# Sequence edits at the interface of a nanobody with a Bacteroidota inclusion body protein

The nanobody (VHH) covered a patch of β-strands and adjoining loops on its target, an inclusion body protein from Bacteroidota. This surface presented two phenylalanines next to a pair of glycines, with polar and charged side chains around them. All structures were computed rather than measured, and the effect of each edit was likewise deduced from how the predicted interface scored.

Target sequence: MPNKVINVNIVIDTSRLMNDIKNPSKDQNNPTGINHTYQYMVVSDGASISGQGTGDLSFQAKQGDVVRFYATSEYDNFDQPVIVYSLFKFGGDDVFLKPNFEFQAFPGHDTIVPSGFNPLSVKKVQQDFWFAQNTVNKKGTENYGLRFALYDTDLNLYGYFQWDPTIIAK

Starting nanobody sequence: QVQLVEYGGGSVQAGGYLRLSCVASGSIDSNYVVGWYRQAPGKERELVASILGGDYTYYADSVKGRFTISRDNAKNTVYLQMNSLKPEDTAVYYCAAHNVIDDSDLYWGQGTQVTVSS

In silico complex, binder last:
Amino acid sequence: MPNKVINVNIVIDTSRLMNDIKNPSKDQNNPTGINHTYQYMVVSDGASISGQGTGDLSFQAKQGDVVRFYATSEYDNFDQPVIVYSLFKFGGDDVFLKPNFEFQAFPGHDTIVPSGFNPLSVKKVQQDFWFAQNTVNKKGTENYGLRFALYDTDLNLYGYFQWDPTIIAK
Amino acid sequence: QVQLVEYGGGSVQAGGYLRLSCVASGSIDSNYVVGWYRQAPGKERELVASILGGDYTYYADSVKGRFTISRDNAKNTVYLQMNSLKPEDTAVYYCAAHNVIDDSDLYWGQGTQVTVSS
Repeated sequence: MPNKVINVNIVIDTSRLMNDIKNPSKDQNNPTGINHTYQYMVVSDGASISGQGTGDLSFQAKQGDVVRFYATSEYDNFDQPVIVYSLFKFGGDDVFLKPNFEFQAFPGHDTIVPSGFNPLSVKKVQQDFWFAQNTVNKKGTENYGLRFALYDTDLNLYGYFQWDPTIIAK
Repeated sequence: QVQLVEYGGGSVQAGGYLRLSCVASGSIDSNYVVGWYRQAPGKERELVASILGGDYTYYADSVKGRFTISRDNAKNTVYLQMNSLKPEDTAVYYCAAHNVIDDSDLYWGQGTQVTVSS
């Protein structure tokens, strides 16, 4: 069976987070802990086992599969952008080869944007993409720590946050 | 640059208790996950408990309710309190740490033997 890339998209409910937590940590090394209700993790339905759209996710993966995590605000980072800056093993099995996910930018990736809406027209543009990547070592249950920064609409730092998602590779 | 030394291993009878210490030579702060692993003869090494800062702990199902991990930042030390010990807990126990920001491997201690007789 050929190895595959599993893409996991994380949407953070930044408006509720800012409403609930007024003075989060401004220390990158000591982020504010949050519960698992602000985060919506989505993977292709064919890979999902359970926890689709939640702060804990179970998905099908095998040794040699590559997992990528993307994160954005509920505004697609247009407003209140989030940047994941650490995704690391905290507990459980050694599901992934490395204890920390590797952060990558892929500059100049082609994408489509609208150029008109009546009729719909599109154009290709180039855009940088950012994600955290690791390779599956074995099936099992791993607890991660995930840390992200949140910025306001003016791009001023609002604070640093973390939670400990459970991810199950079956 | 982080060196870890385990203390507190030994032999006890089932139902007894031990407290392991992991002393770090370098500062271990909220950027470090510190874990206790164990390896019994003929078995793979397994993570039994870990701690990140003061906020988050993890326990393997086999030790929940019996083992407690804790941290003393002033002494740069992580403890594993092991209560209600069973013969199945017999293993070499290793302290390990990794920095969650830097892309570095785990730092490992030399291990300490725990033997639980029935």

Residues are numbered sequentially along each chain, not by an antibody scheme. In the starting model, binder V33 in CDR1 and L52 in CDR2 lay against target F88 and F90, and binder Y56 and Y58 also met F90. Binder S30 and N31 formed hydrogen bonds with target N29 and R147, while CDR3 ran across target Y85, S86, F88, K89, P99 and N100. Each step edited the current lead, which at first was this starting design. Edits always refer to binder positions.

Step 1. Y58->V + S104->K scored below the starting design. Binder Y58 had rested against target F90, G91, G92 and N143 and hydrogen-bonded to the G92 backbone, whereas binder S104 had only grazed target P99. The variant could not be placed reliably on the target, so its contacts were unknown. A short, branched valine probably could not cover the same surface as a tyrosine ring, although the added lysine may also have contributed. Neither edit was kept.

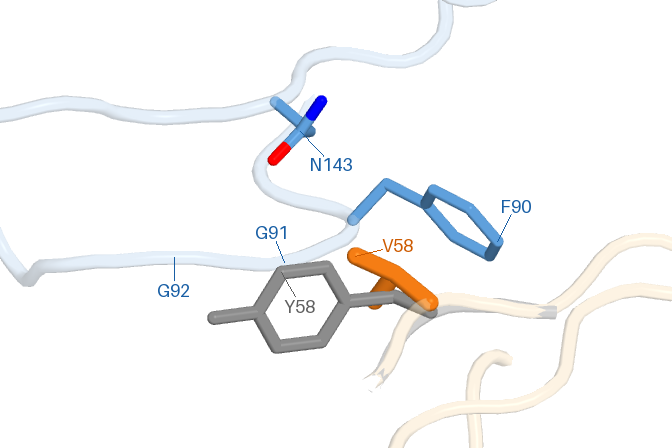
Y58->V is overlaid on the earlier pose beside target F90, G91, G92 and N143, with the old side chain in gray, the new one in orange and target residues in blue. In every panel, a dashed line is a polar contact in that particular model; the description keeps to bonds found in a majority of the models.

Step 2. I51->P + Y58->F + D102->N underperformed the starting design by a wide margin in silico. No dependable binding geometry emerged. Phenylalanine kept the ring at binder position 58 but lacked the hydroxyl. Binder I51 had made only marginal contact with target F90, yet proline removes a backbone NH and could have distorted the base of CDR2. Binder D102 had bonded to target N100 through its backbone, which asparagine could in principle also do. The three effects could not be separated, and the current lead was unchanged.

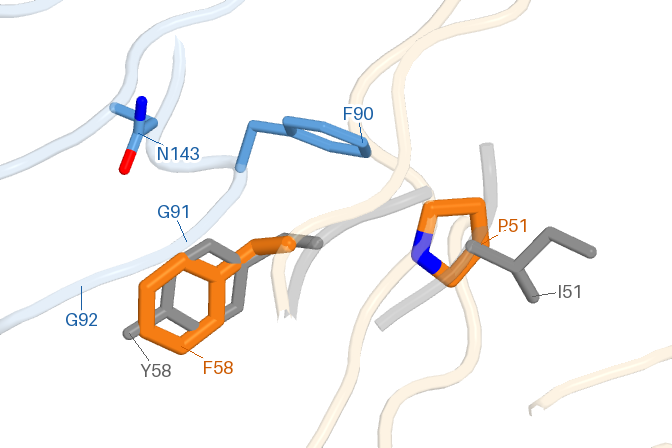
Y58->F + I51->P is overlaid on the earlier pose, with target F90, G91, G92 and N143.

Step 3. L52->Y + I101->L was predicted to stabilize the complex. In CDR2, Y52 preserved the leucine's contacts with target F88 and F90 and also reached target R147 and Q162, hydrogen-bonding to both. In CDR3, L101 lay against target Y85 as isoleucine had. Elsewhere, hydrogen bonds appeared from binder S30 to target N30 and from binder H98 to target N100. Binder Y56 and Y58 lost their bonds to the target backbone, and Y58 no longer touched target N143. Tyrosine seemed suited to a boundary between aromatic and polar surface, but neither edit was tested alone. Both were carried forward.

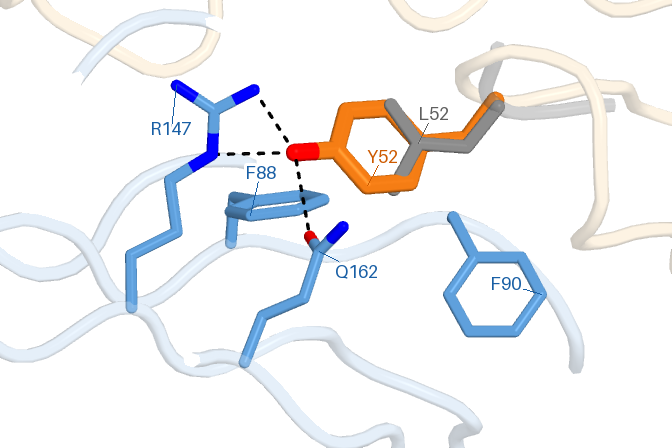
L52->Y is shown with target F88, F90, R147 and Q162.

Step 4. Y58->L was computed to be strongly unfavorable. In the current lead, this CDR2 tyrosine lay across target F90, G91 and G92, and with leucine the prediction gave no trustworthy pose. Glycines leave the backbone exposed, offering a flat surface that an aromatic ring can cover better than a branched side chain. Because this edit was made alone, it suggested that hydrophobicity was not enough here and that the tyrosine's shape or reach mattered. Y58 was retained.

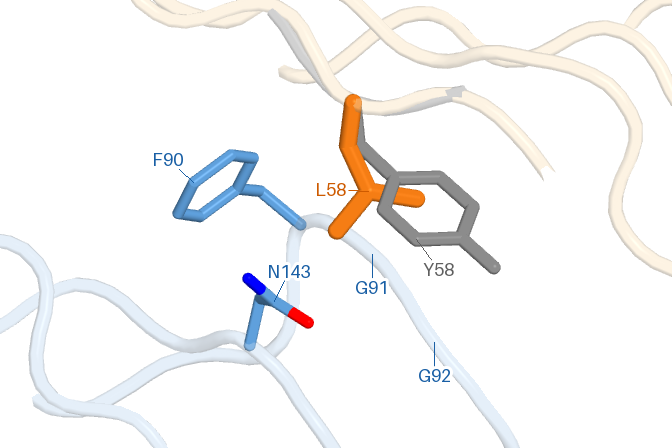
Y58->L is superimposed on the earlier pose near target F90, G91, G92 and N143.

Step 5. With Y52->Q + H98->Q, the nanobody was expected to be a much weaker binder than the current lead. Binder Y52 had spanned target F88, F90, R147 and Q162. Binder H98, in CDR3, had touched target P99 and hydrogen-bonded to target N100 and the K89 backbone. The variant's position on the target was uncertain. Glutamine can form hydrogen bonds but is flexible and has no ring, so lost packing at either site was a plausible cause. Both edits were discarded.

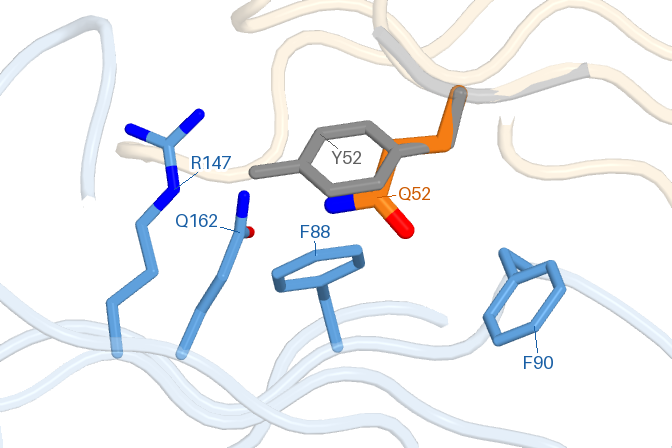
Y52->Q is overlaid on the earlier pose among target F88, F90, R147 and Q162.

Step 6. Y52->R + Y58->Q + H98->L scored far below the current lead. Without a credible model of the complex, only the old contacts offered clues. Arginine at binder position 52 would have brought positive charge near target R147, glutamine at 58 removed the ring over the target's glycines, and leucine at 98 had no side-chain group able to bond to target K89 or N100. Any of these could have been costly, and none was adopted.

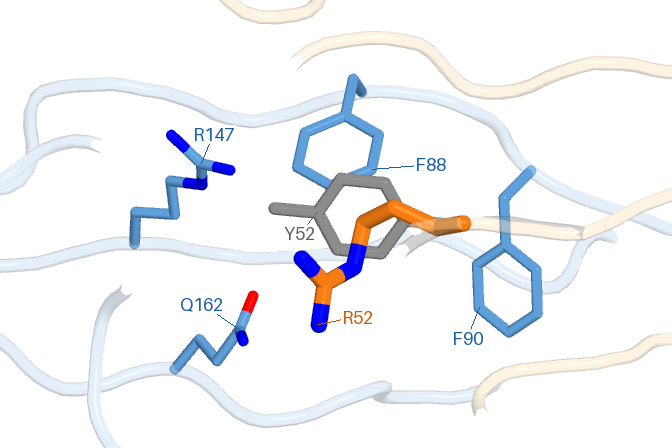
Y52->R is placed on the earlier pose beside target F88, F90, R147 and Q162.

Step 7. The single edit S30->G was predicted to destabilize the complex. This CDR1 serine had hydrogen-bonded to target N30 and to the backbone of target N29. Glycine lost both bonds and kept only the one from its own backbone to target R147. The missing hydroxyl was the likely cause, perhaps together with greater loop flexibility. S30 stayed in the current lead.

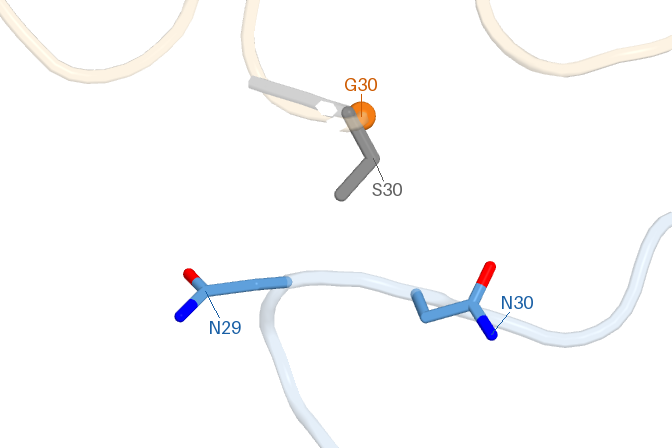
S30->G is shown next to target N29 and N30.

Step 8. Y56->K outperformed the current lead in silico. The CDR2 tyrosine had leaned on target F90, Q162 and D164, whereas the lysine formed a salt bridge with D164. The backbone hydrogen bond from binder S30 to target R147 was lost. A complementary charge apparently served this acidic loop residue better than a neutral ring did, enough to offset the lost contacts. K56 was carried forward.

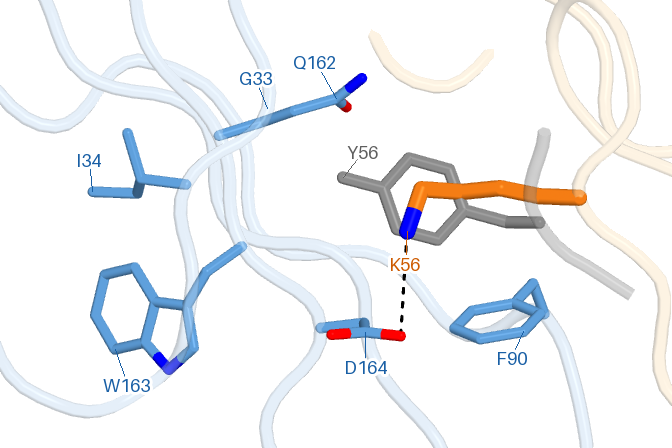
Y56->K is shown with target G33, I34, F90, Q162, W163 and D164.

Step 9. A large unfavorable effect was computed for Y58->R + L101->R. In the current lead, binder Y58 covered target F90, G91 and G92 and again bonded to the G92 backbone, while binder L101 sat against target Y85. The variant found no well-defined binding mode. Unlike the lysine of step 8, these arginines replaced residues with no acidic contact partner, so they probably gave up packing with little in return. The edits were dropped.

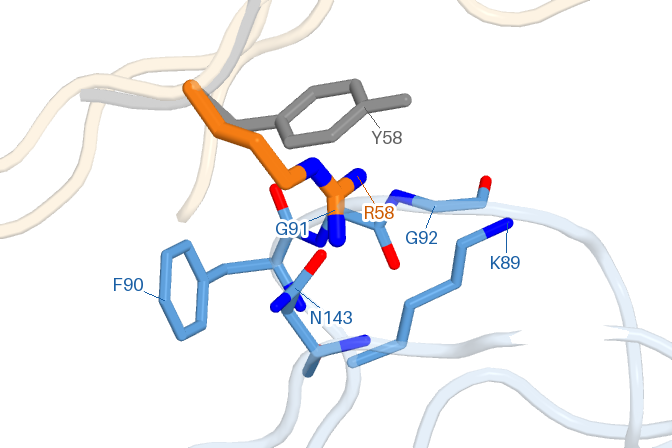
Y58->R is overlaid on the earlier pose near target K89, F90, G91, G92 and N143.

Step 10. Y52->L + D102->T + L106->Y scored above the current lead. The restored L52 contacted target F88 and F90 but gave up the tyrosine's hydrogen bonds to target R147 and Q162. In CDR3, T102 kept the backbone bond to target N100, and Y106 lay on target P99 as leucine had. Binder S30 lost its bonds to target N29 and N30, and binder H98 its bond to target N100. The contacts did not explain the gain, and no single edit could be credited. All three entered the current lead.

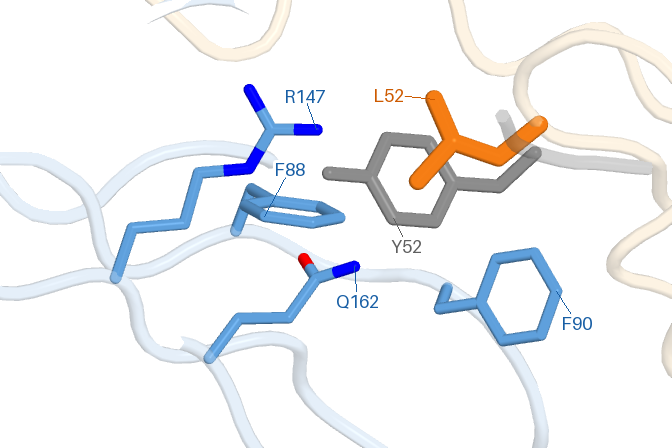
Y52->L is shown among target F88, F90, R147 and Q162.

Step 11. N31->Q + H98->W yielded a design expected to be a stronger binder than the current lead. In CDR1, Q31 still touched target N29 and bonded to target R147, while its hydrogen bond to N29 now went to the backbone. Binder W98 preserved the histidine's packing against target K89 and P99 and its bond to the K89 backbone. Binder framework residue Y37 gained contact with target D94, and binder K56 lost its packing against target D164. Tryptophan offers a ring NH on a broader surface than histidine, which may have helped, though its share was not isolated. Both edits were kept.

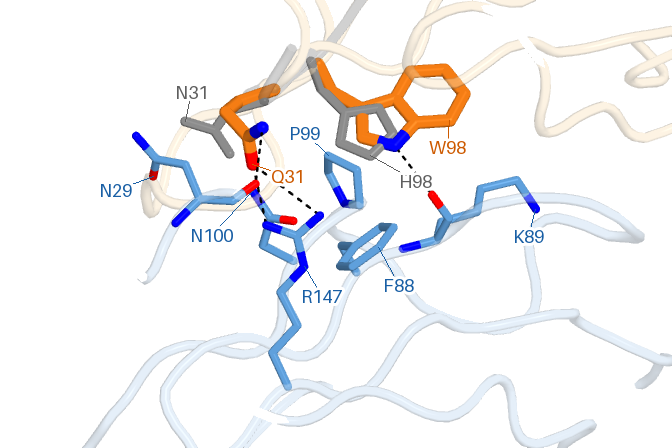
H98->W + N31->Q is shown with target N29, F88, K89, P99, N100 and R147.

Step 12. V100->W + Y106->V was predicted to destabilize the complex severely. Binder V100 had rested on target F88 and made a backbone hydrogen bond to target S86, and binder Y106 had covered target K89 and P99. Neither replacement held a consistent contact. The nanobody shifted, Q31 lost its bonds to target N29 and R147, and binder V33 left target F90. Tryptophan may have been too bulky for the valine's site, or valine too short to replace the tyrosine. The current lead stood.

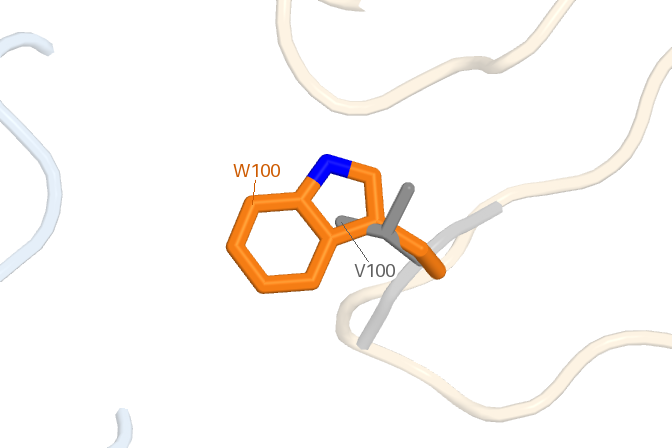
V100->W is shown with the old binder laid onto the new pose and no target residue near enough to draw.

Step 13. In silico, L52->P + Y106->L greatly underperformed the current lead. Binder P52 only brushed target F88 and F90, against which leucine had packed. Binder L106 kept contact with target P99 but not K89, and binder Q31 lost its bonds to target N29 and R147. Because earlier leads had accommodated L106, proline was the likelier cause, through reduced packing or an altered CDR2 backbone, but it was not tested separately. Neither edit was retained.

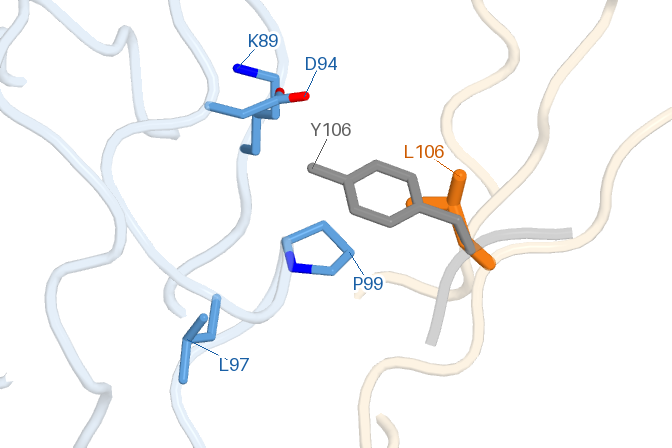
Y106->L is shown beside target K89, D94, L97 and P99.

Step 14. Y58->L + V100->L scored far below the current lead. No reliable pose was obtained. The edits removed the binder's ring from target F90, G91 and G92, along with its bond to the G92 backbone, and lengthened the side chain facing target F88. Y58->L alone had caused a large drop in step 4, so this result said little about leucine at position 100. The variant was set aside.

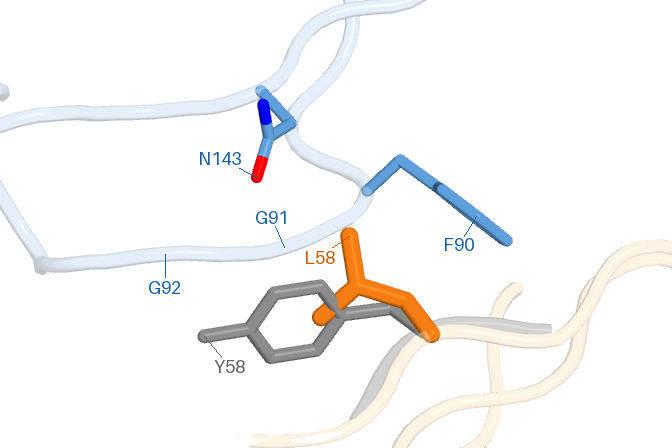
Y58->L is laid over the earlier pose, with target F90, G91, G92 and N143.

Step 15. V33->F + Y58->T was computed to be highly unfavorable. Binder V33 had contacted target F88 and F90, and binder Y58 had covered F90 and the adjacent glycines. The variant adopted a different pose, in which F33 met target N3 and G64, while T58 touched target Q63 and N137 and hydrogen-bonded to Q63. Crowding at position 33, loss of the ring at 58, or both may have disfavored the original site. The new contacts evidently did not compensate, and the edits were not kept.

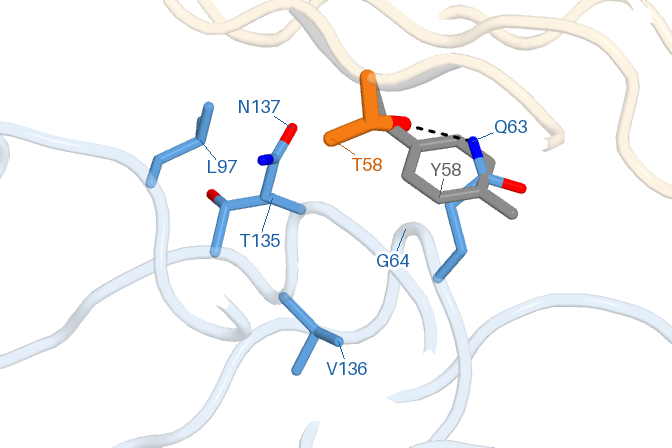
Y58->T is shown with the old binder laid onto the new pose, near target Q63, G64, L97, T135, V136 and N137.

Step 16. V100->I + D103->S scored about level with the current lead. Binder I100 reproduced the valine's contact with target F88 and its backbone bond to target S86. Binder S103 still touched target E102 but no longer put a negative charge beside it. Binder Q31 gained a different hydrogen bond to target N29, while losing its packing there and its bonds to the N29 backbone and target R147. Any relief of repulsion may have been small or offset by these losses. The current lead was not replaced.

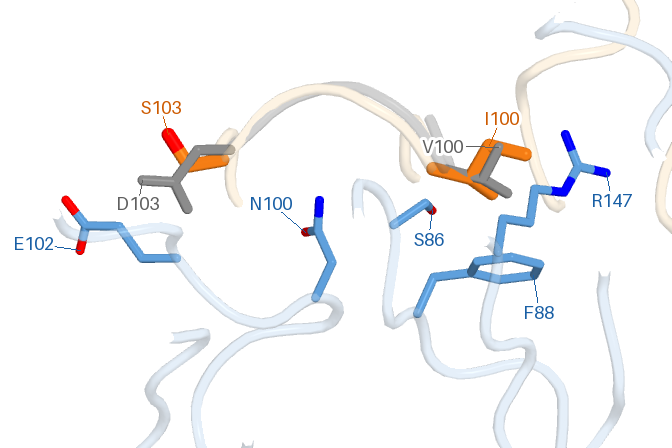
V100->I + D103->S is shown with target S86, F88, N100, E102 and R147.

Step 17. Much weaker binding than that of the current lead was expected from Q31->Y + S50->L + Y58->T. The nanobody could not be positioned with confidence. Each original residue had hydrogen-bonded to the target backbone: binder Q31 at target N29, binder S50 at target F90 and binder Y58 at target G92. Leucine lacked the serine's hydroxyl, threonine lacked the tyrosine's reach, and tyrosine at 31 added bulk near target R147. Their separate contributions were unresolved, and all three were discarded.

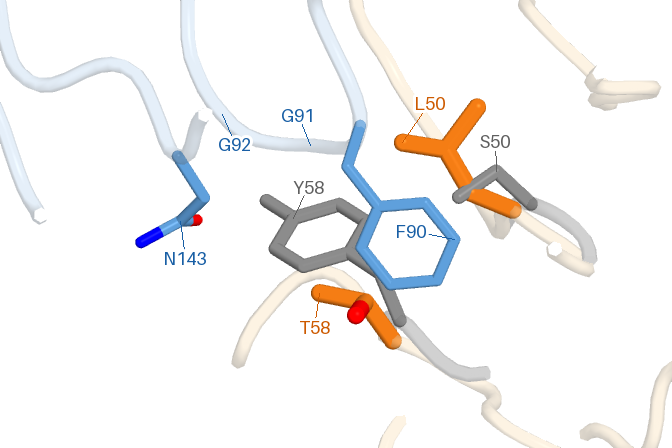
Y58->T + S50->L is overlaid on the earlier pose beside target F90, G91, G92 and N143.

The best design overall was that of step 11, which scored far above the start and had a confidently predicted interface. It carried N31->Q + Y56->K + H98->W + I101->L + D102->T + L106->Y, with position 52 returned to leucine.

Final nanobody sequence: QVQLVEYGGGSVQAGGYLRLSCVASGSIDSQYVVGWYRQAPGKERELVASILGGDKTYYADSVKGRFTISRDNAKNTVYLQMNSLKPEDTAVYYCAAWNVLTDSDYYWGQGTQVTVSS

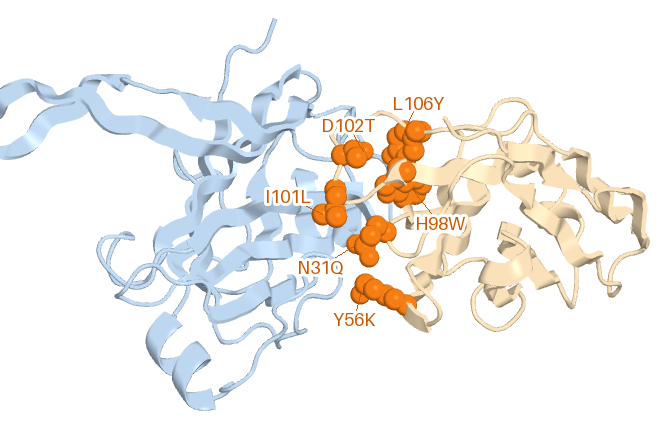
The whole final complex is shown with the target in pale blue, the binder in pale orange and the side chains that differ from the start as orange spheres.

Taken together, the predictions favored a binder that enclosed target F88 and F90 with modest hydrophobic side chains: valine at 33, leucine at 52 (where tyrosine was also accommodated) and valine or isoleucine at 100. They favored tyrosine at binder position 58, lying over target F90, G91 and G92. Every variant that replaced it scored lower, although only leucine was tested alone. In CDR3, the best model placed W98 and Y106 against target K89 and P99, and L101 against target Y85, though each had arrived alongside other edits.

Around this core, single edits supported lysine at binder position 56, opposite target D164, and serine over glycine at 30, at least while it bonded to target N29 and N30. The best model also had hydrogen bonds from binder Q31, S50 and W98 to the target backbone, and from the CDR3 backbone to target S86 and N100. In the framework, Y37 hydrogen-bonded to target D94 and E44 formed a salt bridge with target K138. Besides the loss of Y58, the predictions disfavored combinations that put proline in CDR2, much larger side chains at 33, 50 or 100, or arginine or glutamine at position 52 against the target's phenylalanines.